A phenylalanine sits on a helix at the binding site of this target, a two-component system response regulator from the Bacteroidota/Chlorobiota group. With a nearby leucine, a methionine and prolines, it forms a nonpolar patch bordered by charged side chains, most of them acidic.

Target sequence: MAKKVLLAEDDEDNRDLIVFMVKRSGLDIQLLQAENGQEAVSLAEQHIPDLILMDMQMPVMDGFTAVKIIKATPAIQHIPIIAFTAQARVEDKVLTKSIGCIEHYTKPMDPDELTRLIRKYVNI

Starting minibinder, 64 residues: SFEEKVIKQVKELKKEMEEAGMLDRFRERRLELIMKLVKEDPKYARKIAKRLKRRFVRELKARQ

Predicted structure:
């Protein structure tokens, strides 16, 4: 039974790159895709993914709001959330950790690092 | 070779971005990623390089 990873990212090119990286990795996972924070919350509730990759700045509902909702929702608050942003500002690292993200990375992610993260948190 | 052609295209794109004053850290990291992927999948690397160039050209025109 395949593990599930939820990717929340509004930019089509950034989503395509992550899809490619997952395929390149050979990891046996199902990649769920959300284009905003509201979709991310909905898919997290619906599918209970094993890992969430959350872009912090998205339309409709941003990633910060989505993380807070997820961490306040008992059924899905356990899911590890990795935050990523366009810039690695110190303020962003402090804020993302304070709201419950376990790690913070800068876009675009390195393919080998993405593979390591998925293996680490999806236990595969 | 096709790989060498793609590498030249990516380097040229980087130069264009530098000359336009539009090479930020995000674009620099994207170009570095493309260069890493060229050896593994040069056709895909070219595809994403072309997408990056189209977005760059669009933004450059929007500033004019």
């Amino acid at each position: 039974m395949a593990k599930k990873v939820l990717l929340a990212e509004d930019d089509e090119d950034n989503r395509d790159l992550i899809v490619f990286m997952v395929k390149r990795s050979g990891l046996d996972i199902q990649l769920l895709q959300a284009e905003n924070g509201q979709e991310a919350v909905s898919l997290a509730e619906q599918h209970i993914p094993d890992l969430i990759l959350m872009d912090m700045q998205m339309p409709v509902m941003d990633g910060f709001t989505a993380v807070k909702i997820i961490k306040a929702t008992p059924a899905i608050q356990h899911i590890p959330i990795i935050a990523f942003t366009a810039q690695a500002r110190v303020e962003d690292k402090v804020l993302t950790k304070s709201i419950g993200c376990i790690e913070h990375y800068t876009k675009p992610m390195d393919p080998d690092e993405l593979t390591r993260l998925i293996r680490k948190y999806v236990n595969i | 070779s096709f790989e060498e052609k793609v590498i030249k295209q990516v380097k040229e794109l980087k130069k264009e971005m530098e000359e336009a004053g539009m090479l930020d850290r995000f674009r620099e990291r994207r170009l570095e990623l493309i260069m890493k992927l060229v050896k593994e999948d040069p056709k895909y690397a070219r595809k994403i390089a072309k997408r990056l160039k189209r977005r760059f050209v669009r933004e450059l025109k929007a500033r004019q």

Every structure and binding outcome described here is computed rather than measured. In the starting model, binder helix 2 runs from the target's K107 and P108 across L17 and F20 to R24, while helix 3 meets L17, F20 and the acidic D11, D13 and D16. Each round tests one substitution on the best design so far, called the current lead.

## Round 1: R29F

R29F is predicted to bind more weakly than the current lead, the starting design. On binder helix 2, R29 hydrogen-bonds to the backbone of target K107 and rests against P108. A phenyl ring cannot donate that bond, a plausible cause of the loss, although the variant has no reliable pose to confirm it.

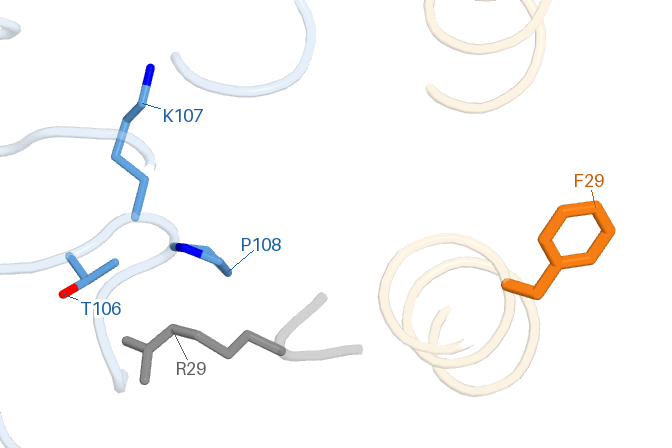
R29F is overlaid on the earlier pose, with the old side chain gray, the new one orange and target T106, K107 and P108 blue. The close-ups each come from a single predicted structure, whose polar contacts are dashed; the text counts only contacts that most of the models share.

## Round 2: R30M

Checked in silico, R30M looks like a downgrade. The binder's R30, also on helix 2, hydrogen-bonds to target N14 and lies against L17. Methionine offers a long nonpolar chain but no donor, so the polar contact probably matters. The variant's position on the target is uncertain, and R30 stays.

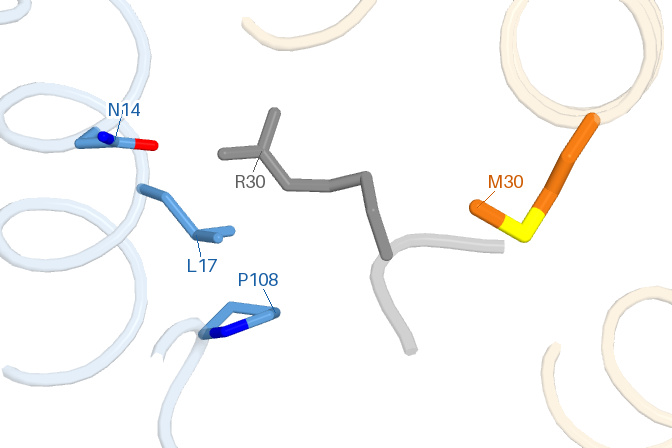
R30M is overlaid on the earlier pose beside target N14, L17 and P108.

## Round 3: L37Y

With L37Y in place, the target is predicted to be engaged less well than by the current lead. Binder L37, on helix 2, makes a nonpolar contact with target F20. Tyrosine may be too bulky for that space, but the model cannot place the variant with confidence. Leucine is retained.

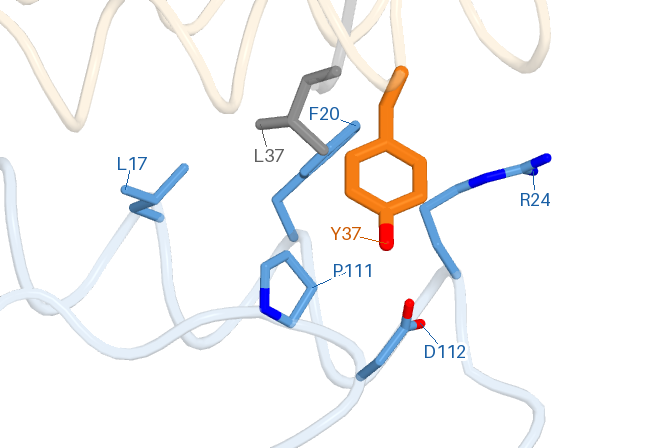
L37Y is shown with target L17, F20, R24, P111 and D112.

## Round 4: R29Y

The R29Y binder is expected to bind more weakly than the current lead. No dependable pose emerges. Tyrosine can donate a hydrogen bond, but its rigid ring may not deliver the donor to the backbone of target K107 as the flexible arginine does. The substitution is dropped.

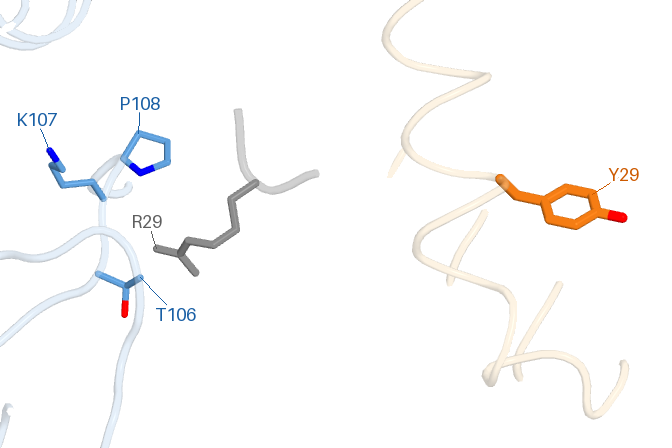
R29Y is overlaid on the earlier pose near target T106, K107 and P108.

## Round 5: R51K

Against the current lead, R51K is computed to be weaker. Binder R51, on helix 3, forms a salt bridge with target D16. Lysine keeps the charge, which suggests that arginine's longer reach or broader hydrogen-bonding group matters here. The variant's contacts are unresolved, and R51 remains.

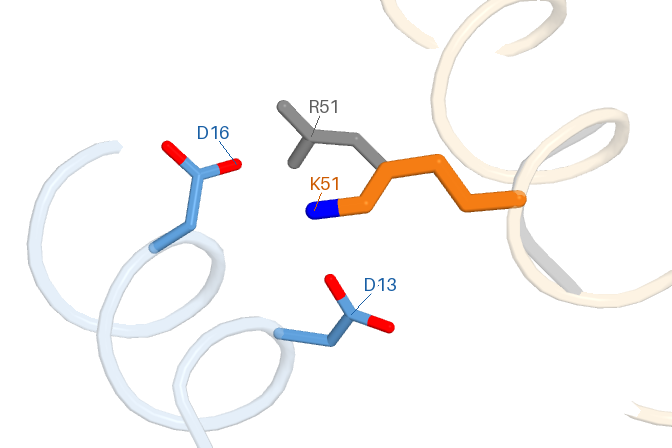
R51K is overlaid on the earlier pose beside target D13 and D16.

## Round 6: R29P

In silico, R29P looks like a step down and is set aside. Proline cannot supply the binder's hydrogen bond to the target K107 backbone. It also lacks an amide hydrogen and may distort helix 2. Without a trustworthy pose, these explanations cannot be separated.

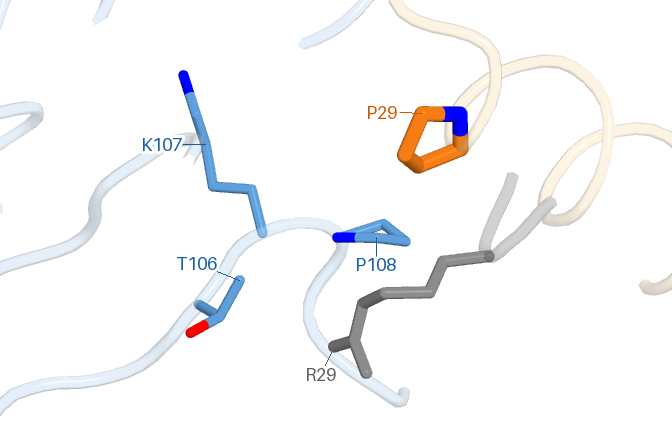
R29P is shown near target T106, K107 and P108.

## Round 7: E40V

With E40V, modelled engagement of the target is worse than with the current lead. Binder E40, on helix 2, lies along target R24 and forms a salt bridge with it. Short, uncharged valine cannot pair this way and is less favorable in helices. Either could contribute, though the complex is too uncertain to tell, and E40 is kept.

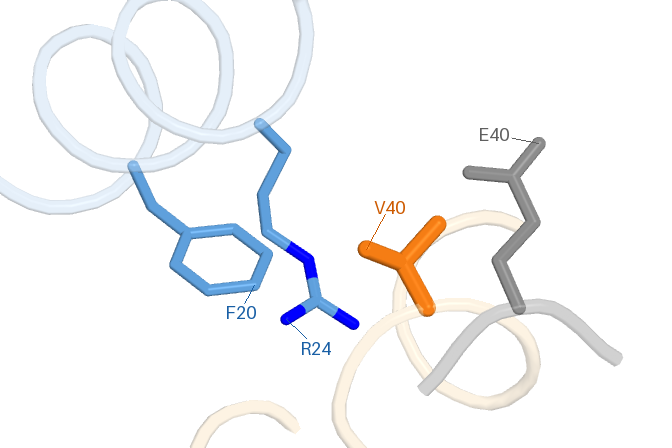
E40V is shown with target F20 and R24.

## Round 8: D41W

The D41W binder is predicted to bind more weakly than the current lead. D41 sits in the binder loop between helices 2 and 3, touching target F20. Tryptophan could in principle pair with that ring, but no convincing pose results. The turn may need a small polar residue, and it keeps its aspartate.

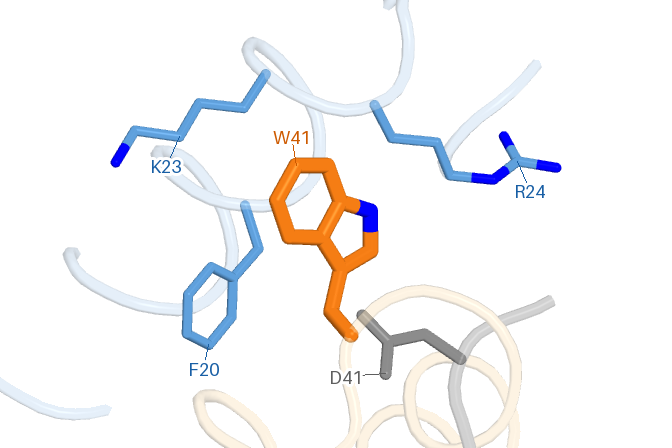
D41W is shown with target F20, K23 and R24.

## Round 9: R29H

Compared with the current lead, R29H is weaker in the prediction. Its binding geometry is unsettled, but histidine is shorter than arginine and usually neutral, so it may miss the target K107 backbone. The four replacements tried together suggest that binder position 29 benefits from a long, positively charged donor. Arginine stays.

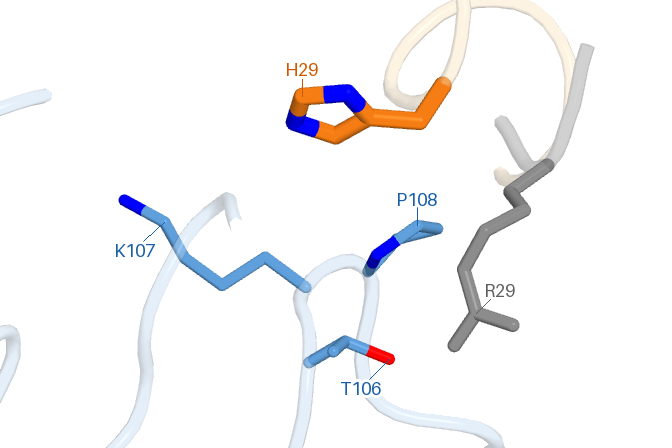
R29H is shown beside target T106, K107 and P108.

## Round 10: L37E

Checked computationally, L37E looks like a downgrade. It puts a charge where the binder's leucine meets target F20, and burying a carboxylate is costly. No reliable pose tests this idea, but the tyrosine and glutamate results both fit a preference for a medium-sized nonpolar residue. The starting design remains the lead.

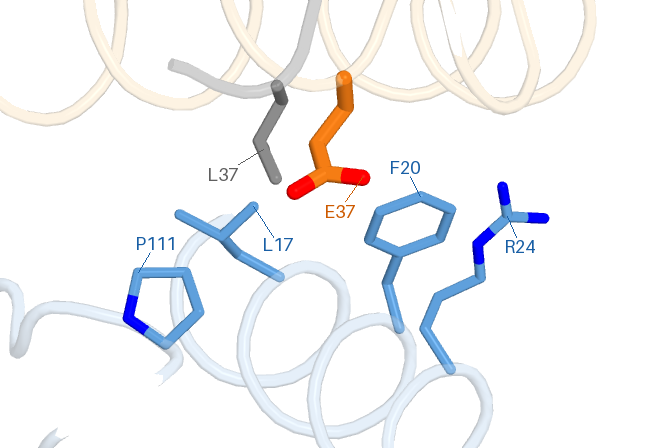
L37E is shown with target L17, F20, R24 and P111.

## Round 11: I48M

With I48M in place, the target is predicted to be engaged far better than by the current lead. From binder helix 3, both side chains contact target L17, but unbranched methionine is more flexible and may let the helices settle differently. Consistent with this, binder Y44 now touches L17 and hydrogen-bonds to its backbone. Binder R30 shifts its packing from L17 to target P108, while binder F26 loses contact with P108.

A substitution can thus keep the same partner while reorganizing its neighbors. I48M is carried forward.

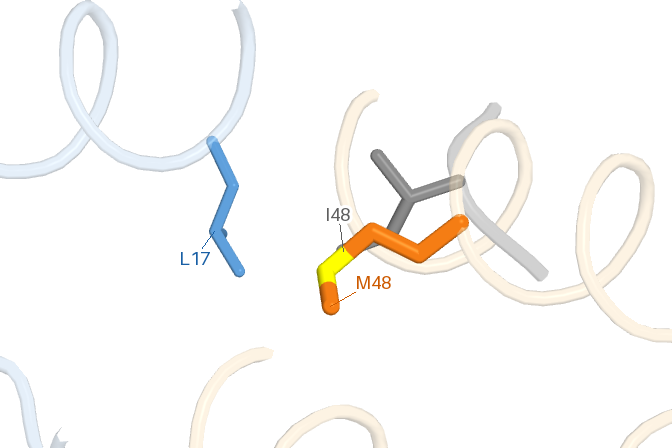
I48M is shown against target L17.

## Round 12: R55K

The R55K binder is expected to bind about as strongly as the current lead, which now carries M48. On binder helix 3, lysine preserves arginine's salt bridges to target D11 and D13. Positive charge appears sufficient here, in contrast to position 51. With no clear gain, R55 stays.

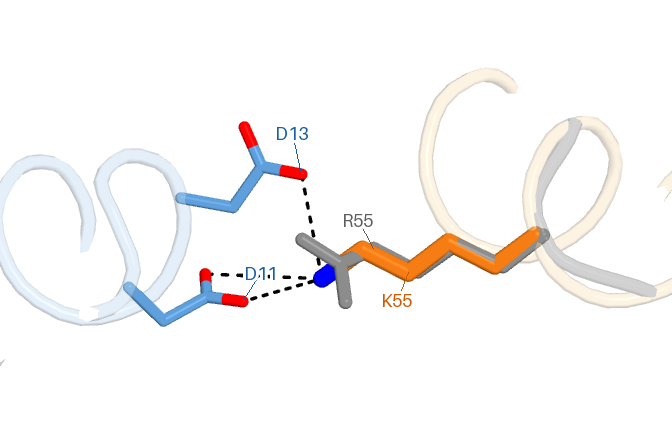
R55K is shown with target D11 and D13.

## Round 13: F26Y

Against the current lead, F26Y is predicted to be stronger. In that lead, F26 on binder helix 2 has no consistent contact with the target. Tyrosine hydrogen-bonds to target N14 and nestles against A86 and K107. Its added hydroxyl probably anchors the ring where it can pack. F26Y joins I48M in the lead.

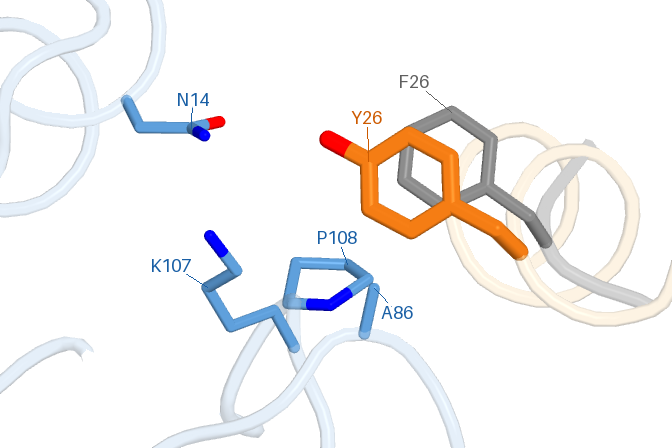
F26Y is shown with target N14, A86, K107 and P108.

## Round 14: Y44F

In silico, Y44F looks like a large downgrade. In the current lead, Y44 on binder helix 3 hydrogen-bonds to target D16 and to the backbone of D16 and L17, while its ring contacts L17 and F20. Phenylalanine keeps the ring contacts but loses the hydrogen bonds.

Elsewhere, binder R51 stops packing against D16, and binder L33 gains a contact with target M21 that evidently does not compensate. Since only the hydroxyl is removed, its bonds are the likeliest explanation. Y44 is retained.

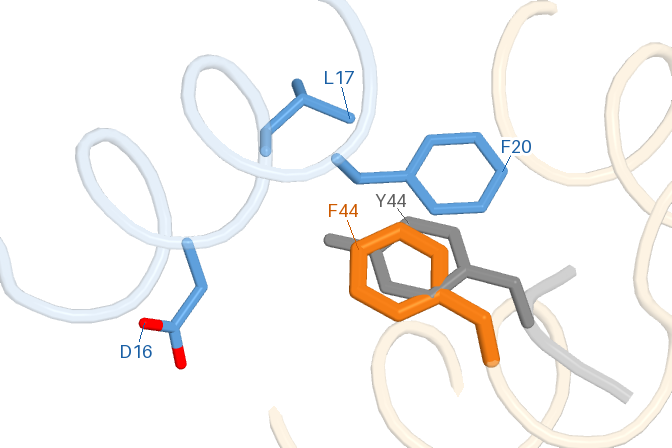
Y44F is shown with target D16, L17 and F20.

## Round 15: Q9M

With Q9M, the target is engaged about as well in the model as by the current lead. Position 9 lies on binder helix 1, where neither glutamine nor methionine makes a lasting target contact, so the added nonpolar surface presumably has no partner. Q9 stays.

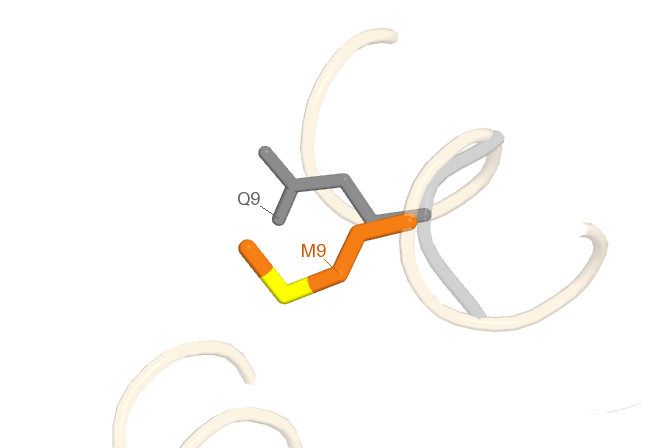
Q9M is shown with no target residue close enough to be drawn.

## Round 16: R27K

The R27K binder is computed to bind more weakly than the current lead. Neither side chain at this helix 2 position contacts the target steadily, so direct contacts do not explain the result. However, binder Y26 loses its packing against target A86 and K107, and binder R55 loses its salt bridge to target D11. R27 may help position the interface indirectly, and it is kept.

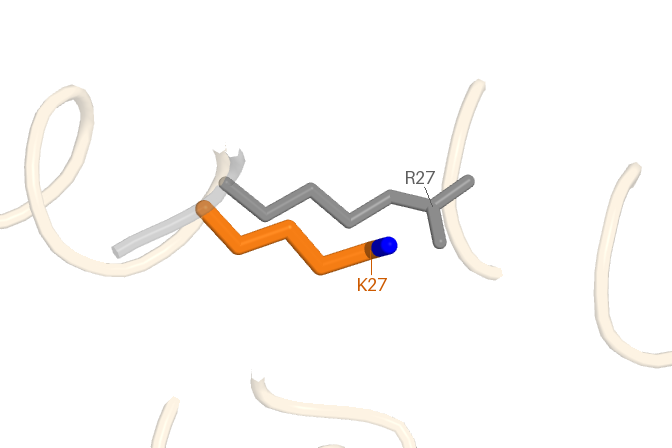
R27K is shown with no target residue near enough to appear.

## Round 17: M48W

Relative to the current lead, M48W is predicted to be far weaker. Tryptophan still touches target L17, and binder R51 loses its packing against target D16, a small change for so large an effect. Methionine outperforms both branched isoleucine and bulky tryptophan, suggesting that shape and flexibility govern this position. M48 remains.

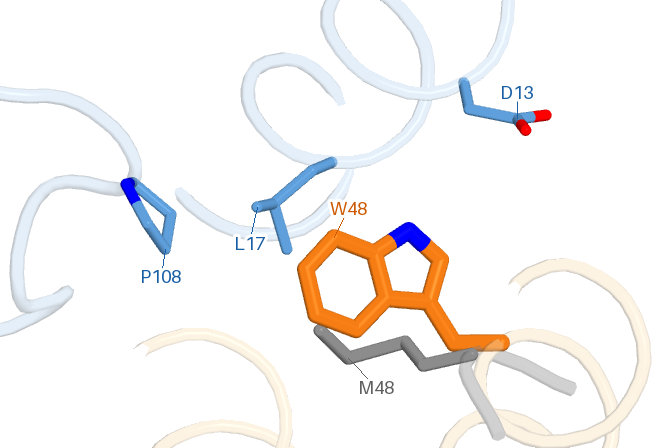
M48W is shown with target D13, L17 and P108.

## Round 18: R54V

Checked in silico, R54V looks like a wash. Neither residue at this position on binder helix 3 holds a steady target contact. The charge seems dispensable even though its neighbor R55 pairs with target aspartates. The lead is unchanged.

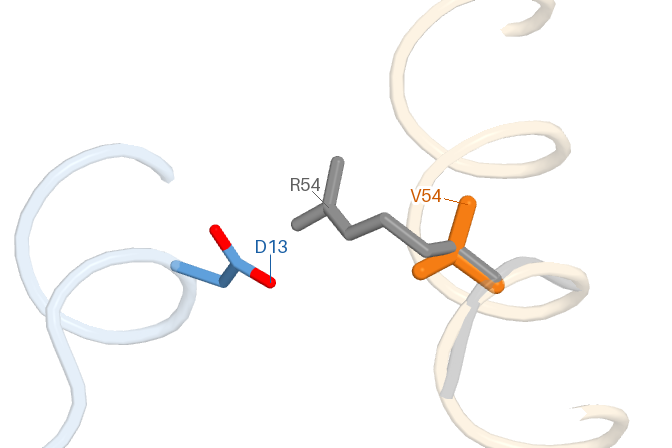
R54V is shown near target D13.

## The resulting design

The best design overall carries I48M and F26Y. It is predicted to bind far better than the starting design, and its interface is modelled with confidence.

Final sequence: SFEEKVIKQVKELKKEMEEAGMLDRYRERRLELIMKLVKEDPKYARKMAKRLKRRFVRELKARQ

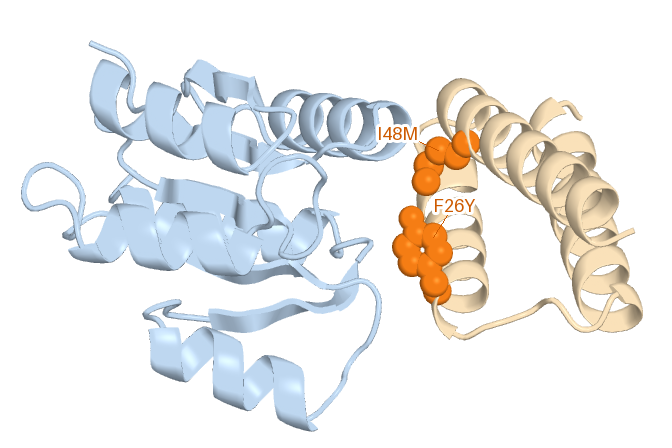
The final complex shows the target in pale blue and the binder in pale orange, with the side chains changed by F26Y and I48M as orange spheres.

## What this target wants from a binder

The predictions favor a closely fitted nonpolar center. Flexible binder M48 lies against target L17, binder L33 against target L17, P108 and P111, and binder L37 against target F20, which the binder's loop residue D41 also touches.

Around that center they favor hydrogen-bonding side chains. Tyrosine is preferred to phenylalanine at binder position 44, facing target D16 and L17, and at position 26, facing target N14. Arginine suits position 29, which reaches the backbone of target A86 and K107, and position 30, which bonds to N14.

At the rim they favor complementary charge. Binder K47, R51 and R55 face the target's cluster of D11, D13 and D16, binder K36 pairs with target D110 and D112, and binder E40 with target R24. Lysine serves as well as arginine at 55, but not at 51 or 27.

The predictions argue against large rings at binder positions 37, 41 and 48, a negative charge at 37, and removal of the polar groups at 29, 30, 40 and especially 44.